How does an antibody hold a surface that mixes charged side chains, greasy ones and exposed backbone? That is the problem posed by this site, made mostly of strands and loops, on a HypC/HybG/HupF family hydrogenase formation chaperone from Clostridium. All structures and binding effects here are computed, not measured, and may be mistaken.

Target sequence: MCLGVPLKVIKIHGKEAVGEINNITKKIRIDFVPNVQIGDFVMVHAGFALDVMEKEDANETIDILNQVMEKENEL

Starting antibody Fv: VH: QVQLVQSGAEVKKPGASVKLSCKASGFTLSKADISWVRQAPGQGLEWMGEIDLEYDFINYAQKFQGRVTITADTSTSTAYMELSSLRSEDTAVYYCARDVLYYDESDYYSVYPALDSWGQGTLVTVSS VL: DIQMTQSPSSLSASVGDKVTITCHASQGINKQLAWYQQKPGKAPKPLIYAASTLQSGVPSRFSGGGSGADYTLTISSLQPEDFATYYCQQLRNYPFTFGQGTKVEIK

Binder residues are marked HC (heavy chain) or LC (light chain), and unmarked residues belong to the target. Numbering is sequential along each chain. Each variant is built on and compared with the parent sequence, the best design so far.

## HC F57V

What happens when HC F57V puts a smaller side chain in CDR-H2?

Prediction: The modelled interface deteriorates. HC Phe57 spreads across Lys11, Ile12, His13, Glu16, Ala17, Val18 and Lys27, whereas valine reaches only Lys11 and His13. The broad ring probably covers these strands in a way a short branch cannot.

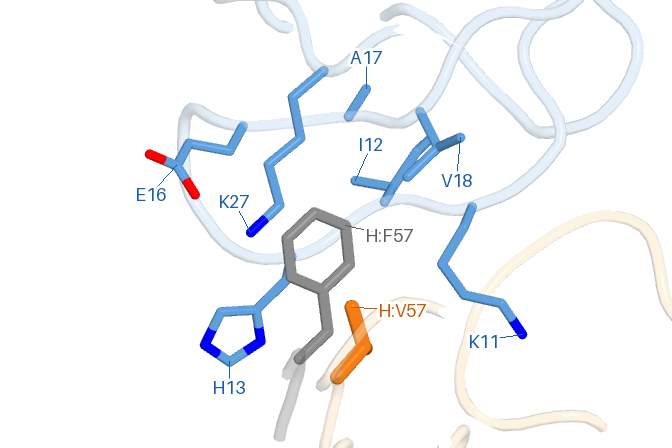
HC F57V near Lys11, His13, Val18 and Lys27, with the old side chain gray, the new one orange and target residues blue. Dashes in these pictures mark polar contacts in a single prediction; a bond that most other predictions lack is treated as absent in the text.

## HC Y103R + P113Y

How does CDR-H3 respond to HC Y103R + P113Y?

Prediction: The pair is predicted to stabilize the complex. HC Arg103 replaces tyrosine's hydrogen bond and packing at Glu20 with a salt bridge, and hydrogen-bonds to Asn23. Where proline only grazed Ile38, HC Tyr113 bonds to the Ile10 backbone and rests against Ile10, Lys11 and Ile38. HC Glu50 also gains a salt bridge to Lys11. Either change could be responsible, and both enter the parent sequence.

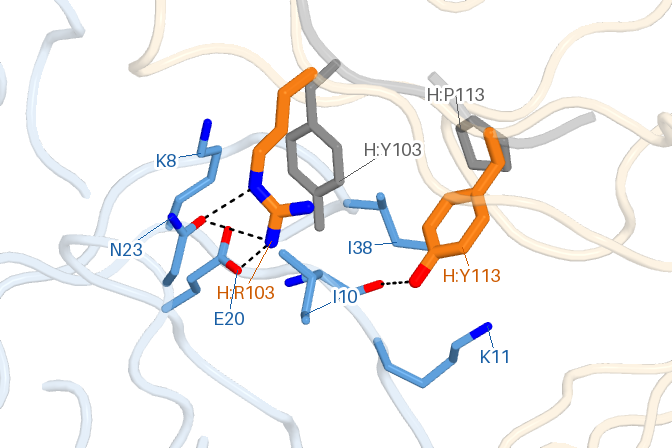
HC Y103R + P113Y with Ile10, Lys11, Glu20, Asn23 and Ile38.

## HC I58N

Does polarity matter when HC I58N alters CDR-H2?

Prediction: Predicted binding is essentially unchanged. Both residues hydrogen-bond to His13 through their own backbone, which likely explains the tolerance. The parent sequence stays.

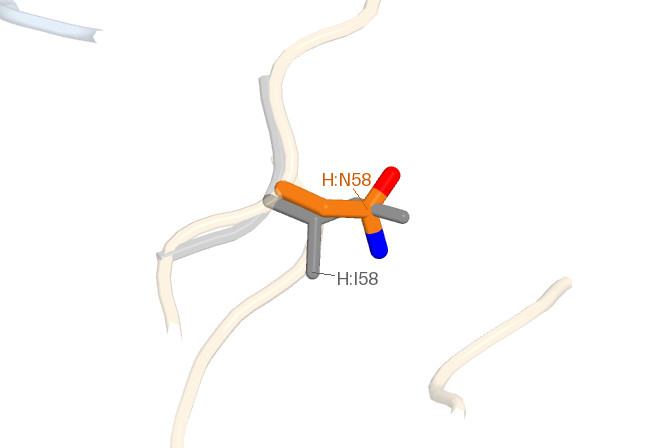
HC I58N, with no target residue close enough to be drawn.

## HC Y113N

What follows when HC Y113N trades a CDR-H3 ring for an amide?

Prediction: This is a predicted loss. Asparagine merely brushes Ile10 and Ile38, giving up tyrosine's packing and its bond to the Ile10 backbone. The salt bridge from HC Glu50 to Lys11 also goes. Tyrosine's reach seems to matter, so it stays.

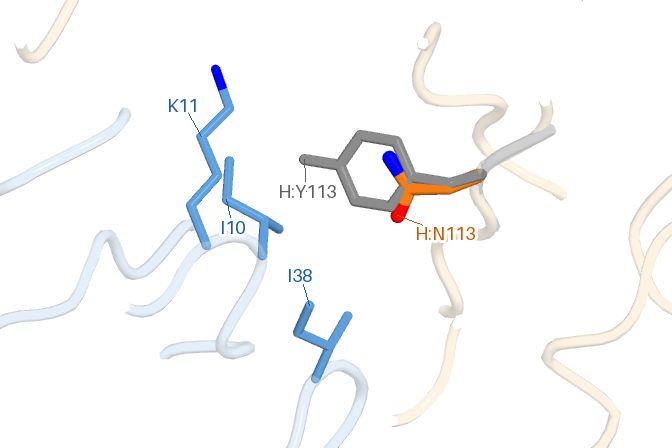
HC Y113N beside Ile10, Lys11 and Ile38.

## HC S110Q + LC Y94F

What do HC S110Q + LC Y94F do in the two CDR3 loops?

Prediction: The variant is less likely to bind, by the model. HC Gln110 loses serine's hydrogen bond to Lys55. LC Phe94 keeps tyrosine's contact with Ile12 but not with Ile38, and HC Glu50 lets go of Lys11. The blame cannot be divided, and neither change is kept.

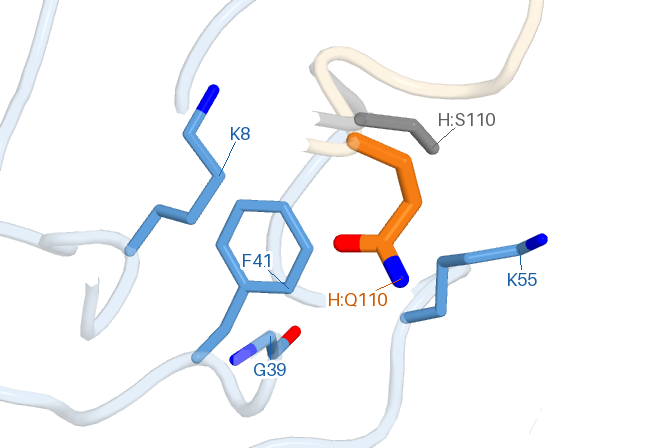
HC S110Q with Lys8, Gly39, Phe41 and Lys55.

## HC Y108S + LC Q32M

How do HC Y108S + LC Q32M, in CDR-H3 and CDR-L1, affect the complex?

Prediction: The modelled interface holds about level. HC Ser108 drops tyrosine's hydrogen bonds to Asp63 and Asn66, though HC Tyr109 gains contacts with both. LC Met32 exchanges glutamine's bond to the Ile38 backbone for packing against Ile38 and Gly39. Gains may offset losses, and the parent sequence stands.

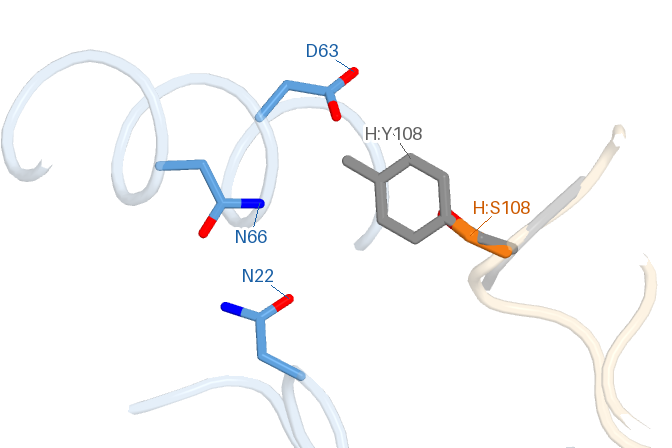
HC Y108S with Asn22, Asp63 and Asn66.

## LC R92Q

What is the effect of LC R92Q, which removes a charge from CDR-L3?

Prediction: It is predicted to destabilize the complex. LC Arg92 packs against and bonds to Gln37, hydrogen-bonds to the Ile38 backbone and forms a salt bridge with Asp40. Glutamine makes only glancing contact, and CDR-H2 loses contacts too. Arginine's length and charge appear to secure this edge of the site.

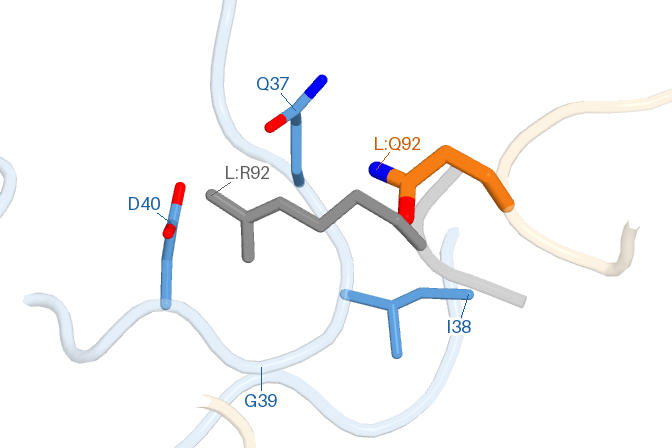
LC R92Q beside Gln37, Ile38, Gly39 and Asp40.

## LC Q32Y

How does an aromatic ring fare in CDR-L1, with LC Q32Y?

Prediction: Predicted binding is reduced. Tyrosine leans on Ile38 and Gly39 in place of glutamine's bond to the Ile38 backbone, and LC Arg92 loses its bond to Gln37. Methionine made the same trade in a neutral paired variant, so the rigid ring's bulk may be the trouble.

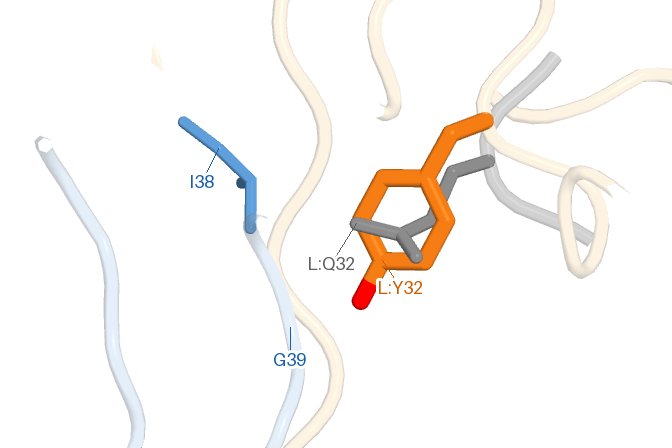
LC Q32Y next to Ile38 and Gly39.

## HC Y109F

What happens when HC Y109F removes a hydroxyl from CDR-H3?

Prediction: There is no clear predicted gain or loss. Phenylalanine gives up the bond to Asp63 and packing on Phe41 and Asn59, but lies against Lys8 and Ile62 and keeps its backbone bond to Lys8. The hydroxyl looks dispensable, though the change is not adopted.

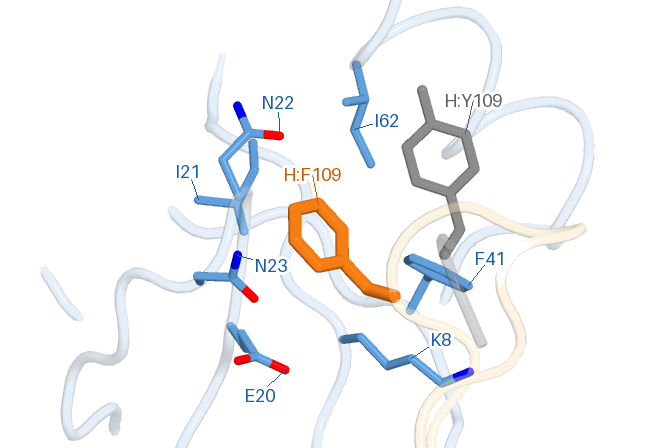
HC Y109F with nearby residues including Lys8, Phe41 and Ile62.

## LC F96Y

And when LC F96Y adds a hydroxyl to CDR-L3?

Prediction: The modelled interface deteriorates sharply. LC Phe96 sits against Ile38, while tyrosine hardly meets it, and LC Tyr94 loses Ile38 as well. A hydroxyl is costly to bury without a partner, and it plausibly disrupts this greasy cluster.

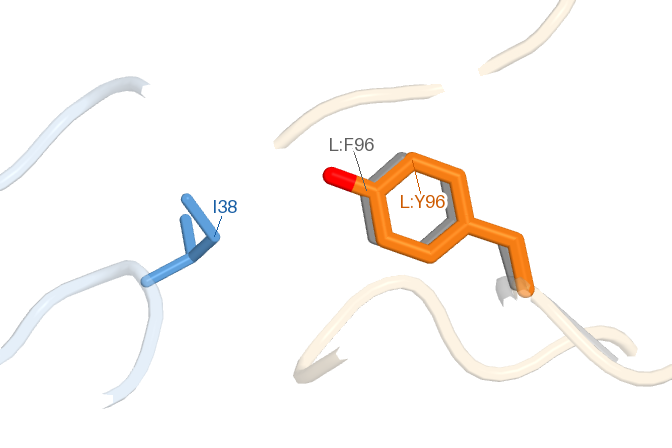
LC F96Y beside Ile38.

## LC Y94D

What comes of placing an acid in CDR-L3 with LC Y94D?

Prediction: The predicted loss is large. LC Tyr94 lies across Ile12 and Ile38, but aspartate finds no lasting contact. A short, charged side chain is presumably a poor cover for these isoleucines.

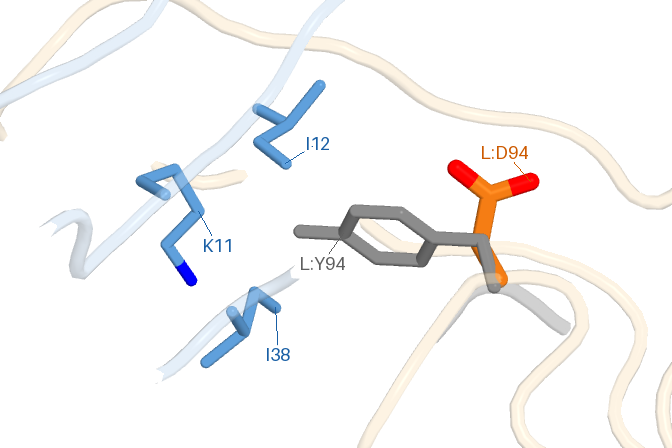
LC Y94D with Lys11, Ile12 and Ile38.

## HC N59E

How does CDR-H2 take an acid, with HC N59E?

Prediction: The change is predicted to destabilize the complex. HC Asn59 hydrogen-bonds to both His13 and the Ile12 backbone. Glutamate keeps only His13, and HC Phe57 slips off Ile12 and Glu16. The backbone probably needs a hydrogen-bond donor, which a carboxylate lacks.

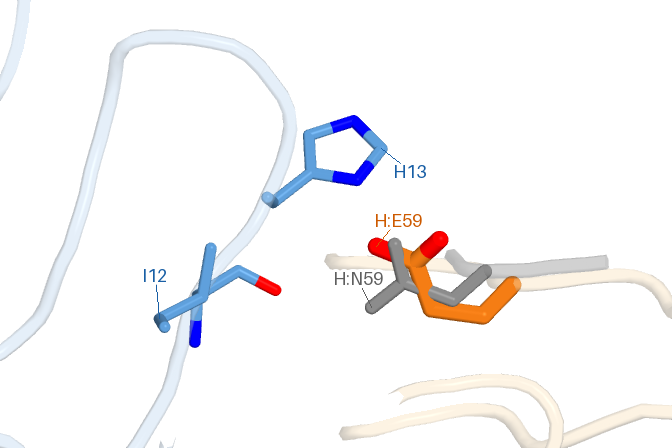
HC N59E beside Ile12 and His13.

## HC Y55Q

What does HC Y55Q, a ring-to-amide swap in CDR-H2, do?

Prediction: Predicted binding stays about the same. Glutamine preserves the packing on Val18 and the bond from its own backbone to Lys27, and also rests against Lys27. The ring seems unnecessary, but the parent sequence retains it.

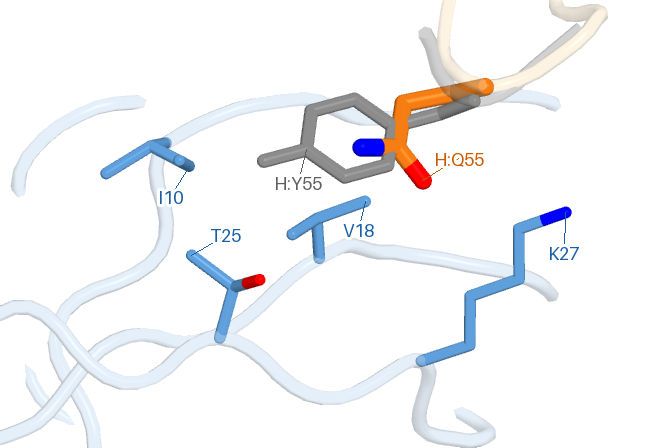
HC Y55Q with Ile10, Val18, Thr25 and Lys27.

## HC V111L

Does extra length matter when HC V111L alters CDR-H3?

Prediction: The variant is about as likely to bind, by the model. Valine touches Lys8, and leucine reaches Ile10 too. Either aliphatic side chain apparently serves, and valine remains.

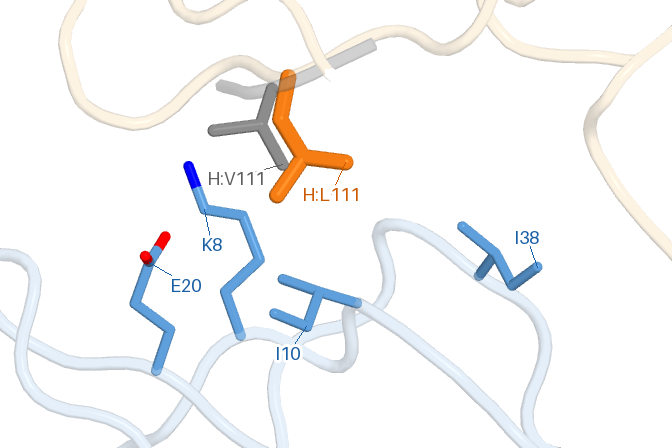
HC V111L with Lys8, Ile10, Glu20 and Ile38.

## HC N59D

What about HC N59D, which adds charge to CDR-H2 at nearly constant shape?

Prediction: Predicted binding is reduced. Like glutamate, aspartate holds His13 but loses the Ile12 backbone, and HC Phe57 again sheds contacts. Acids of both lengths fare worse, which points to the missing amide donor or the added charge more than to size.

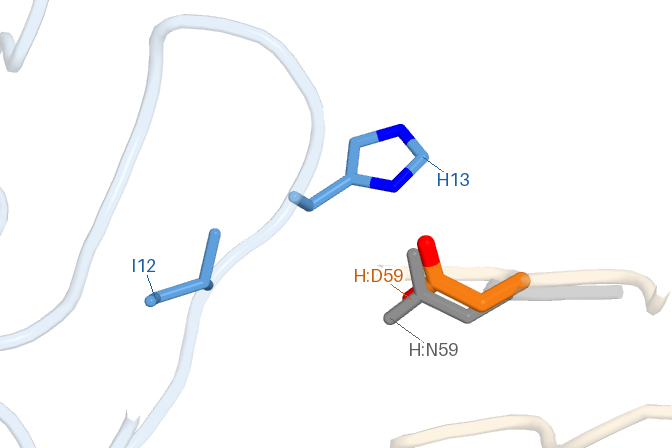
HC N59D beside Ile12 and His13.

## HC Y108D + LC R92Q

What results from combining HC Y108D + LC R92Q in the CDR3 loops?

Prediction: The modelled interface deteriorates. HC Asp108 abandons Asp63 and Asn66 and only skims Lys55, while LC Gln92 again forfeits arginine's hold on Gln37, Ile38 and Asp40. LC R92Q is a predicted loss alone, so it may account for this result.

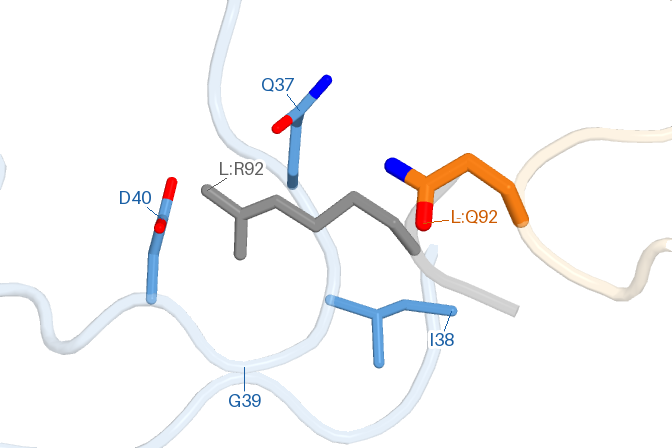
LC R92Q with Gln37, Ile38, Gly39 and Asp40.

## LC L91F

What happens when LC L91F enlarges a nonpolar side chain in CDR-L3?

Prediction: Predicted binding is improved, and the change joins the parent sequence. Both leucine and phenylalanine only graze Ile38, and some CDR-H3 contacts disappear, including HC Tyr113 with Ile38. The contacts do not explain the gain.

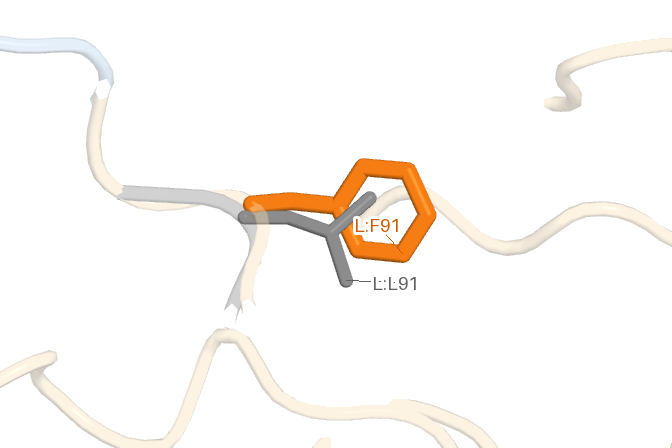
LC L91F, with no target residue near enough to be drawn.

## What the target wants

The best design carries HC Y103R + P113Y and LC L91F. It is a large predicted gain over the start, with a confidently modelled interface.

Final sequence: VH: QVQLVQSGAEVKKPGASVKLSCKASGFTLSKADISWVRQAPGQGLEWMGEIDLEYDFINYAQKFQGRVTITADTSTSTAYMELSSLRSEDTAVYYCARDVLYRDESDYYSVYYALDSWGQGTLVTVSS VL: DIQMTQSPSSLSASVGDKVTITCHASQGINKQLAWYQQKPGKAPKPLIYAASTLQSGVPSRFSGGGSGADYTLTISSLQPEDFATYYCQQFRNYPFTFGQGTKVEIK

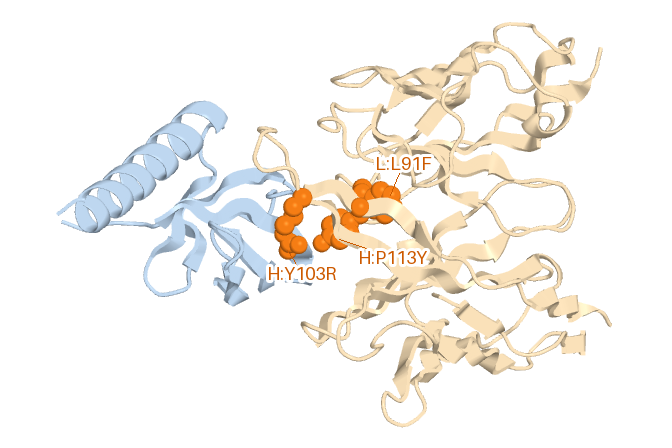
The final complex, with the target pale blue, the binder pale orange and side chains that differ from the start as orange spheres.

The predictions favor broad rings over the target's strands and isoleucines: HC Phe57 across the stretch from Lys11 to Val18, LC Tyr94 on Ile12 and Ile38, and LC Phe96 on Ile38. They also prefer phenylalanine at LC 91, for unclear reasons.

Exposed backbone is best met by hydrogen-bonding side chains, with HC Asn59 at Ile12, HC Tyr113 at Ile10 and LC Arg92 at Ile38. Charges are paired in the favored design: LC Arg92 with Asp40, HC Asp33, Glu50 and Asp52 with Lys11, and HC Arg103 with Glu20, although that arginine is never tested alone.

HC 55, 58, 109 and 111 tolerate the changes tried. The predictions argue against shrinking HC 57 or 113, neutralizing LC 92, and placing tyrosine at LC 32 or an acid at HC 59. Above all, they disfavor a charge at LC 94 or a hydroxyl at LC 96, where the binder meets Ile38.